Q: The target is an Enterococcus carbohydrate kinase PfkB domain-containing protein: MTEEMMDQALEGVDMLHICGIALSTSELSKQNALALAKKAYEKEIAICFDFNFRSSLNDEEGMASLVATYNIILPWVTIAFGSLRDLKELLKIAVESEEAIVESFMLKYNISVFAGTYRHQKNHQKQLQGFIYQGSEKIVSEKEIYEVWDRIGTGDVFVAGTLTGLIEKWSLEKTVKFGVYSAVLAHTTVGDSPVLSKAFVLNYMENQVDVIR

The starting design is a 66-residue minibinder: QYRFDPEVNAMPPSQLTPEKRERRRRFKESLLERLQGQNVRDLVVPIEGREGRLRRVVIPSELANQ

How does it sit?

A: All complexes here are computer models, and the binding outcomes are predicted from them, not measured. The binder's opening loop and two helices gather around target Tyr41, Glu44 and Pro75, while its first strand runs past target Ile167 and His17. This design begins as the current lead, which each trial edits and is compared with.

Q: What does binder leucine 31 to phenylalanine do?

A: Leu31, in the second helix, rests against target Glu44 and Ala46. Predicted binding is greatly reduced. No reliable pose emerges; the ring may be too bulky here.

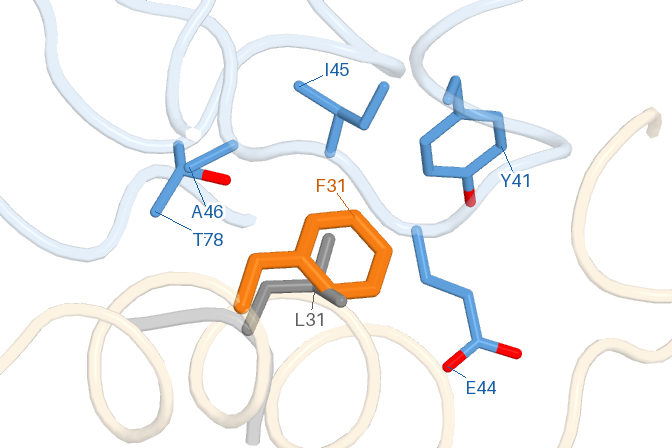
Leucine 31 to phenylalanine near target Glu44 and Ala46, with the old side chain gray, the new orange and target residues blue. Only one of the repeated predictions is pictured each time, with dashes for its possible hydrogen bonds; a bond that most other predictions lack is treated as absent in the text.

Q: And phenylalanine 4 to glutamine?

A: This loop residue lies against target Tyr41, Glu42 and Glu44. The variant is a poorer predicted binder. Gln4 touches Glu44 and hydrogen-bonds to Tyr41's backbone, but probably cannot replace the ring's broad contact.

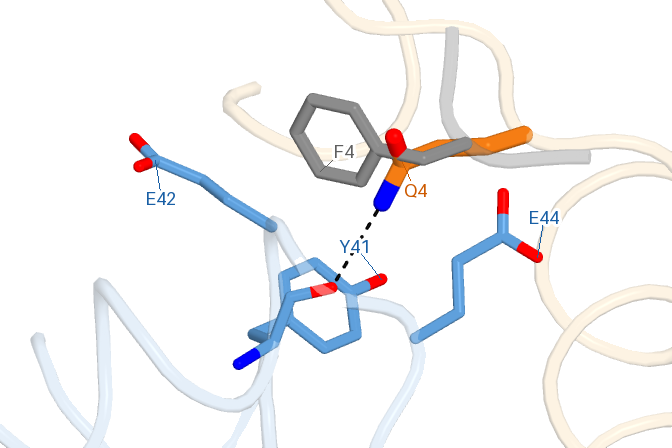
Phenylalanine 4 to glutamine beside target Tyr41, Glu42 and Glu44.

Q: Asparagine 39 to lysine?

A: Asn39, in a loop, hydrogen-bonds to target Lys198. Predicted binding is essentially unchanged. The lysine only grazes target Glu168 and Lys198, suggesting the bond matters little.

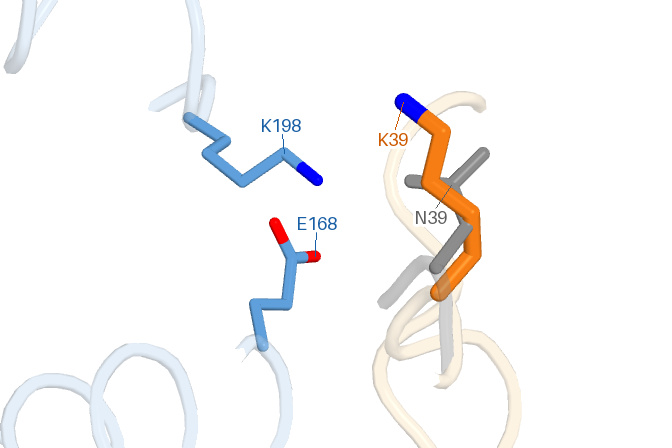
Asparagine 39 to lysine near target Glu168 and Lys198.

Q: What about glutamate 29 to glycine?

A: Glu29, in the second helix, just brushes target Ser112. The prediction comes out about level. The pose shifts, but glycine remains similarly peripheral.

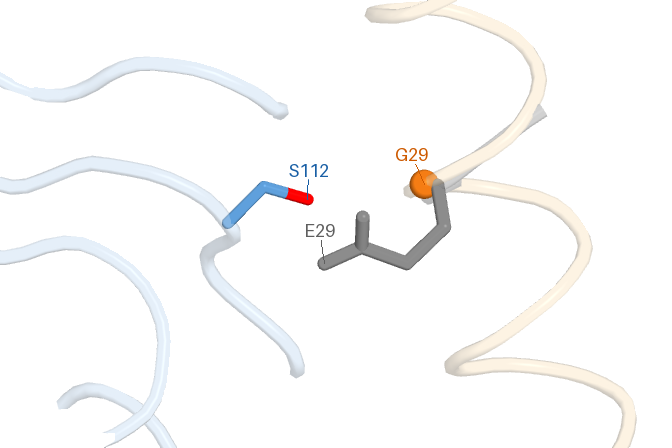
Glutamate 29 to glycine beside target Ser112.

Q: Leucine 31 to lysine?

A: This replaces the leucine against target Glu44 and Ala46, and comes out behind in the prediction. Lys31 keeps both contacts and forms a salt bridge with Glu44, while binder Arg3 and Arg34 lose theirs. The new charge may compete for the same carboxylate.

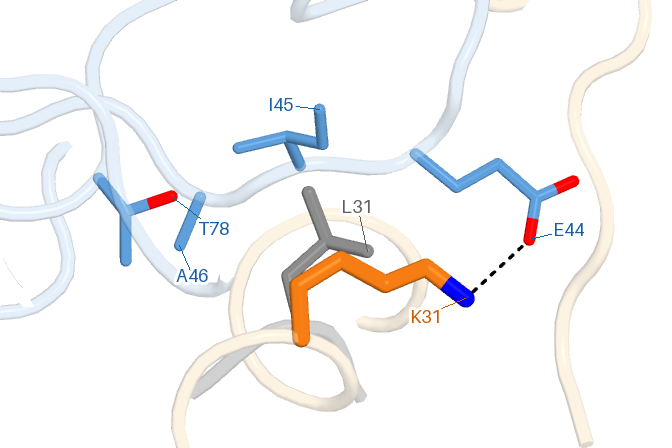
Leucine 31 to lysine near target Glu44 and Ala46.

Q: Isoleucine 59 to phenylalanine?

A: Ile59, in the second strand, scarcely reaches target Ala160. Predicted binding stays much the same. The binder shifts, and the ring finds no lasting partner.

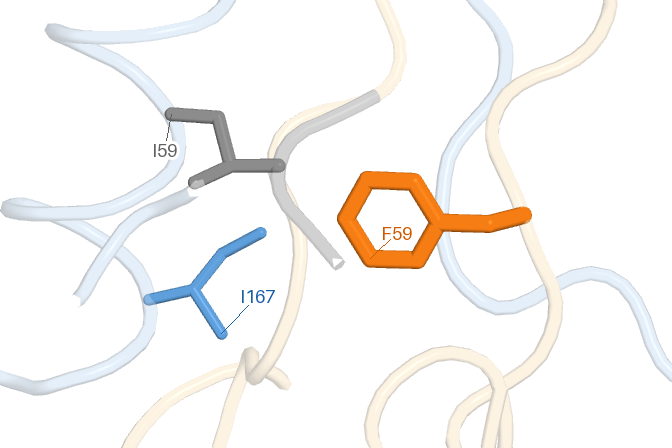
Isoleucine 59 to phenylalanine near target Ile167, with the old binder overlaid on the new pose.

Q: How does phenylalanine 27 to arginine fare?

A: Phe27, in the second helix, presses against target Tyr41 and Glu44. The edit falls far behind in the prediction, leaving no dependable pose. A flexible, charged chain probably cannot substitute for aromatic packing, even beside a glutamate.

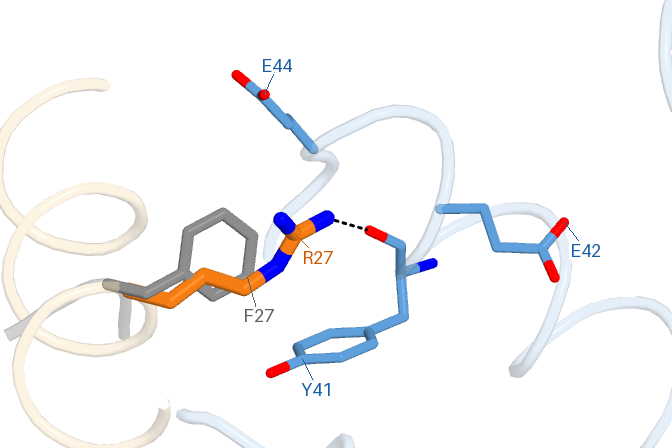
Phenylalanine 27 to arginine beside target Tyr41, Glu42 and Glu44.

Q: Valine 58 to leucine?

A: Val58, in the second strand, has no stable target contact. Predicted binding hardly changes. The pose moves, but leucine is equally unengaged.

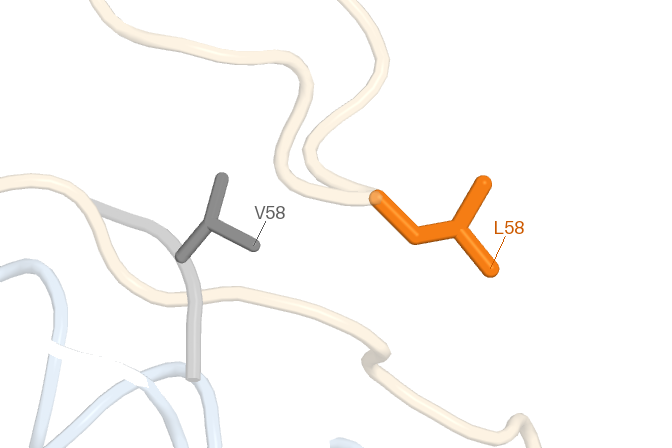
Valine 58 to leucine, overlaid, with no target residue close enough to draw.

Q: Isoleucine 59 to histidine?

A: The isoleucine only skims target Ala160. The two designs are comparable predicted binders. His59 settles against target Thr164 in a shifted pose, apparently adding little.

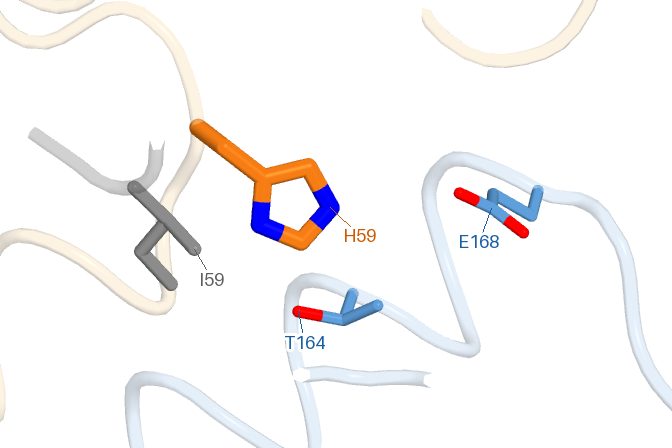
Isoleucine 59 to histidine, overlaid, near target Thr164 and Glu168.

Q: And arginine 3 to valine?

A: Arg3, in the opening loop, forms a salt bridge with target Glu44. Predicted binding is reduced. The pose shifts and valine hardly reaches Glu44, so the lost charge pairing is the likely cost.

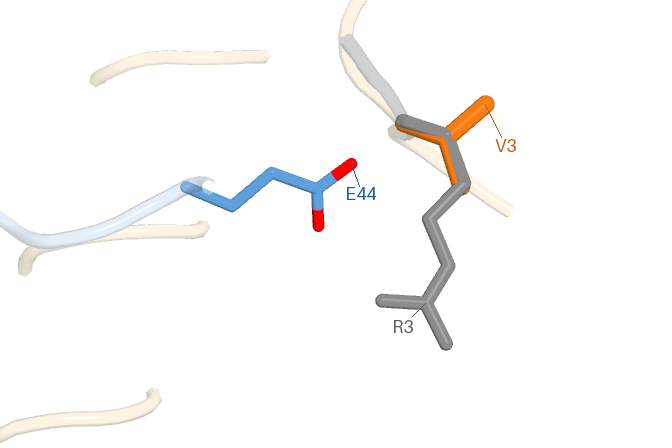
Arginine 3 to valine beside target Glu44.

Q: Proline 60 to glutamate?

A: This loop proline lightly brushes target Leu196 and Lys198. The prediction is about even. Glu60 holds no steady contact, suggesting those touches are dispensable.

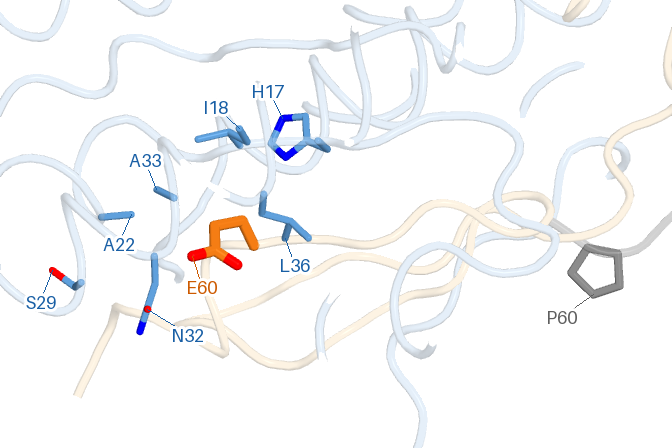
Proline 60 to glutamate, overlaid, with target residues including His17, Ile18 and Leu36.

Q: Glutamate 62 to proline?

A: Glu62, in the same loop, has no consistent target partner. Predicted binding is practically unchanged. Proline finds none either, although the pose moves.

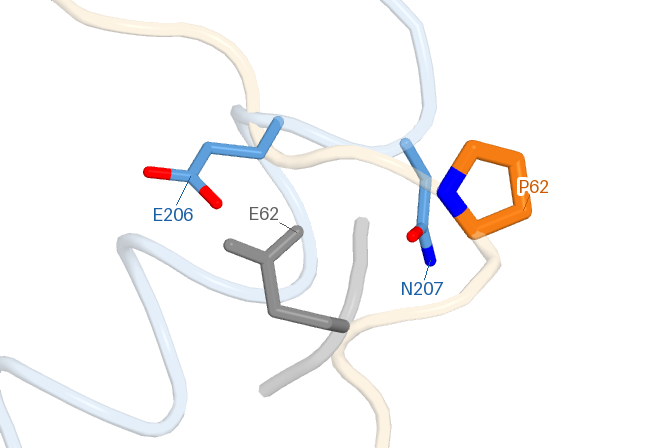
Glutamate 62 to proline, overlaid, near target Glu206 and Asn207.

Q: What about asparagine 9 to aspartate?

A: Asn9, in the first helix, leans on target Tyr41 and bonds to it through its own backbone. The edit roughly ties in the prediction. Asp9 keeps both interactions, which seemingly need no side-chain amide.

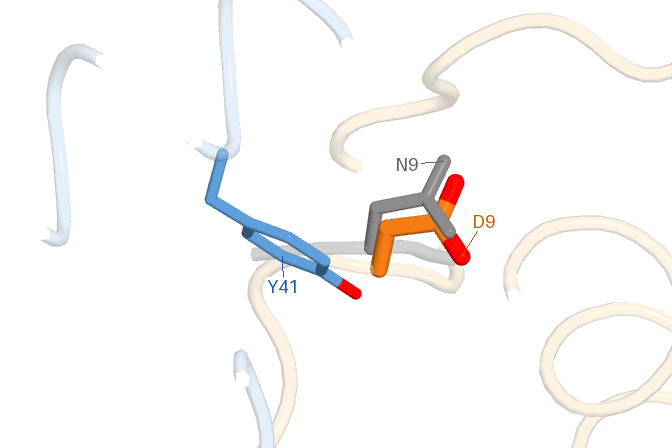
Asparagine 9 to aspartate beside target Tyr41.

Q: Aspartate 42 to valine?

A: Asp42, in the first strand, makes no sustained target contact. The variant comes out far ahead in the prediction and becomes the current lead. Val42 packs against target Met15, the pose shifts, and binder Arg41 gains a backbone-to-backbone hydrogen bond with target Asp14. Valine is nonpolar and favors strands, so it probably helps this segment lie along the target's strand, where aspartate could be repelled by Asp14.

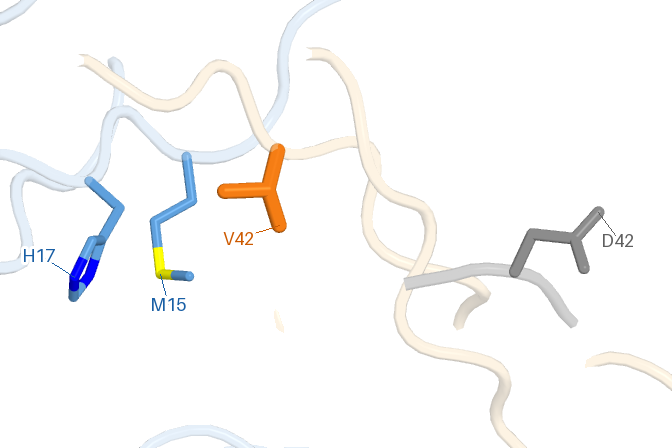
Aspartate 42 to valine, overlaid, near target Met15 and His17.

Q: Alanine 10 to phenylalanine?

A: Ala10, in the first helix, has no steady hold on the target. Predicted binding is improved, and the edit joins Val42 in the current lead. Phe10 nestles against target Lys38, Tyr41, Glu42 and Trp76. The ring likely covers surface that alanine cannot reach, outweighing a lost hydrogen bond from binder Arg24 to target Pro75.

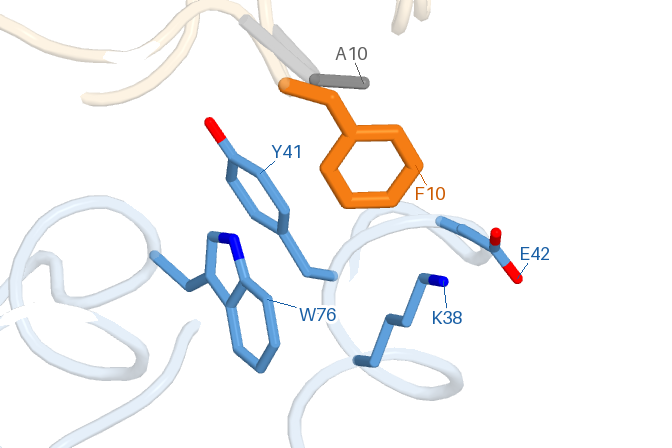
Alanine 10 to phenylalanine among target Lys38, Tyr41, Glu42 and Trp76.

Q: Leucine 63 to phenylalanine?

A: In the current lead, this loop leucine rests on target Glu168 and Lys169. Predicted binding is about the same. The ring merely grazes Glu168, while binder Glu62 gains contact with target Lys198, perhaps compensating.

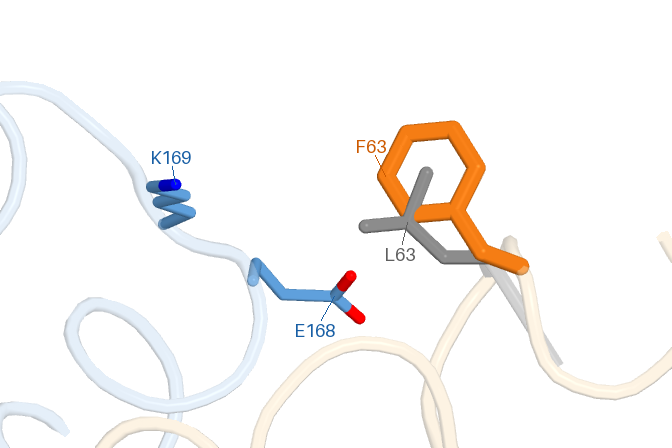
Leucine 63 to phenylalanine beside target Glu168 and Lys169.

Q: Glutamate 62 to serine?

A: Glu62's backbone now hydrogen-bonds to target Glu168. The prediction stays roughly level. Serine keeps that bond and adds one through its side chain, which may simply replace a bond to water.

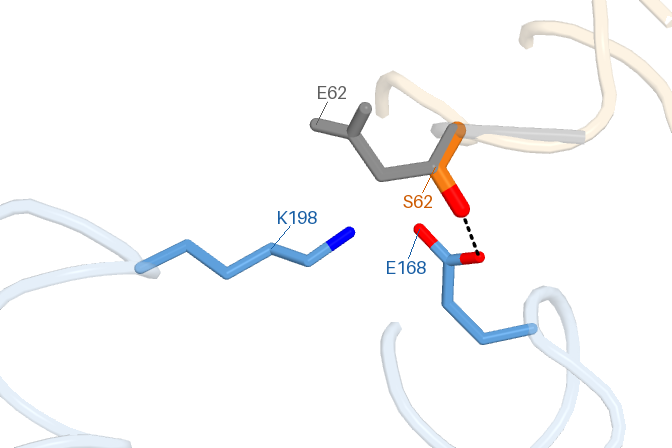
Glutamate 62 to serine near target Glu168 and Lys198.

Q: Leucine 31 to glutamine?

A: Leu31 still sits against target Glu44 and Ala46. The variant is a similar predicted binder, so the current lead stands. Gln31 touches Ala46 and hydrogen-bonds to target Thr78 and the backbones of target Glu44 and Ile45. Being neutral and slim, it plausibly trades packing for polar bonds.

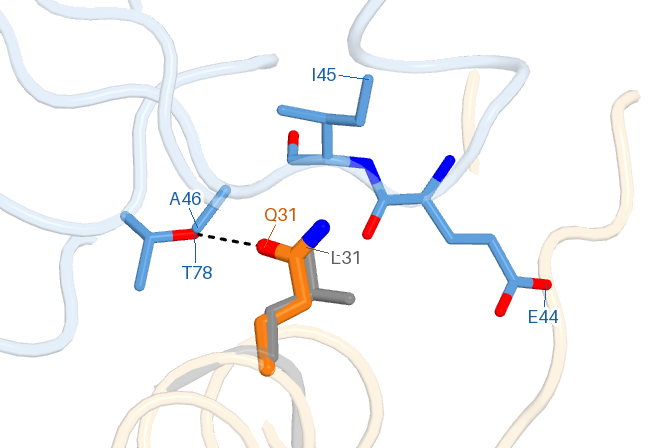
Leucine 31 to glutamine among target Glu44, Ile45, Ala46 and Thr78.

Q: Which design is best overall?

A: The one carrying just aspartate 42 to valine and alanine 10 to phenylalanine, a far better predicted binder than the start: QYRFDPEVNFMPPSQLTPEKRERRRRFKESLLERLQGQNVRVLVVPIEGREGRLRRVVIPSELANQ

Its confidently modelled interface pairs the backbones of binder Arg41, Leu43 and Val45 with the target stretch from Asp14 to Cys19.

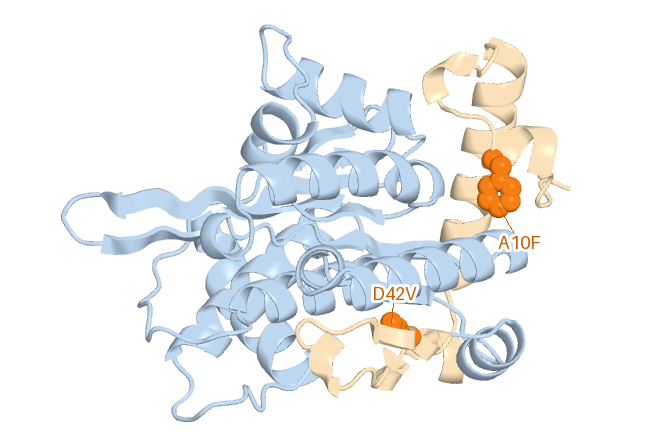
The final complex, with the target pale blue, the binder pale orange, and binder Phe10 and Val42 as orange spheres.

Q: What does this target want from a binder?

A: The predictions favor two anchors. One is aromatic packing around target Tyr41, from binder positions 4, 10 and 27. The other is a paired strand, with a nonpolar residue such as valine at binder position 42 against target Met15.

Between them, they favor a neutral, medium-sized side chain at binder position 31, leucine or glutamine. Binder Arg34 pairs with target Glu44; Arg3 does so usefully in the starting pose, though that bridge is absent from the final interface.

They argue against polar replacements for binder Phe4 or Phe27, a bulky ring or positive charge at 31, and aspartate at 42. The edits tried at binder positions 9, 29, 39, 58 to 60, 62 and 63 leave predicted binding about the same, even when they add a contact.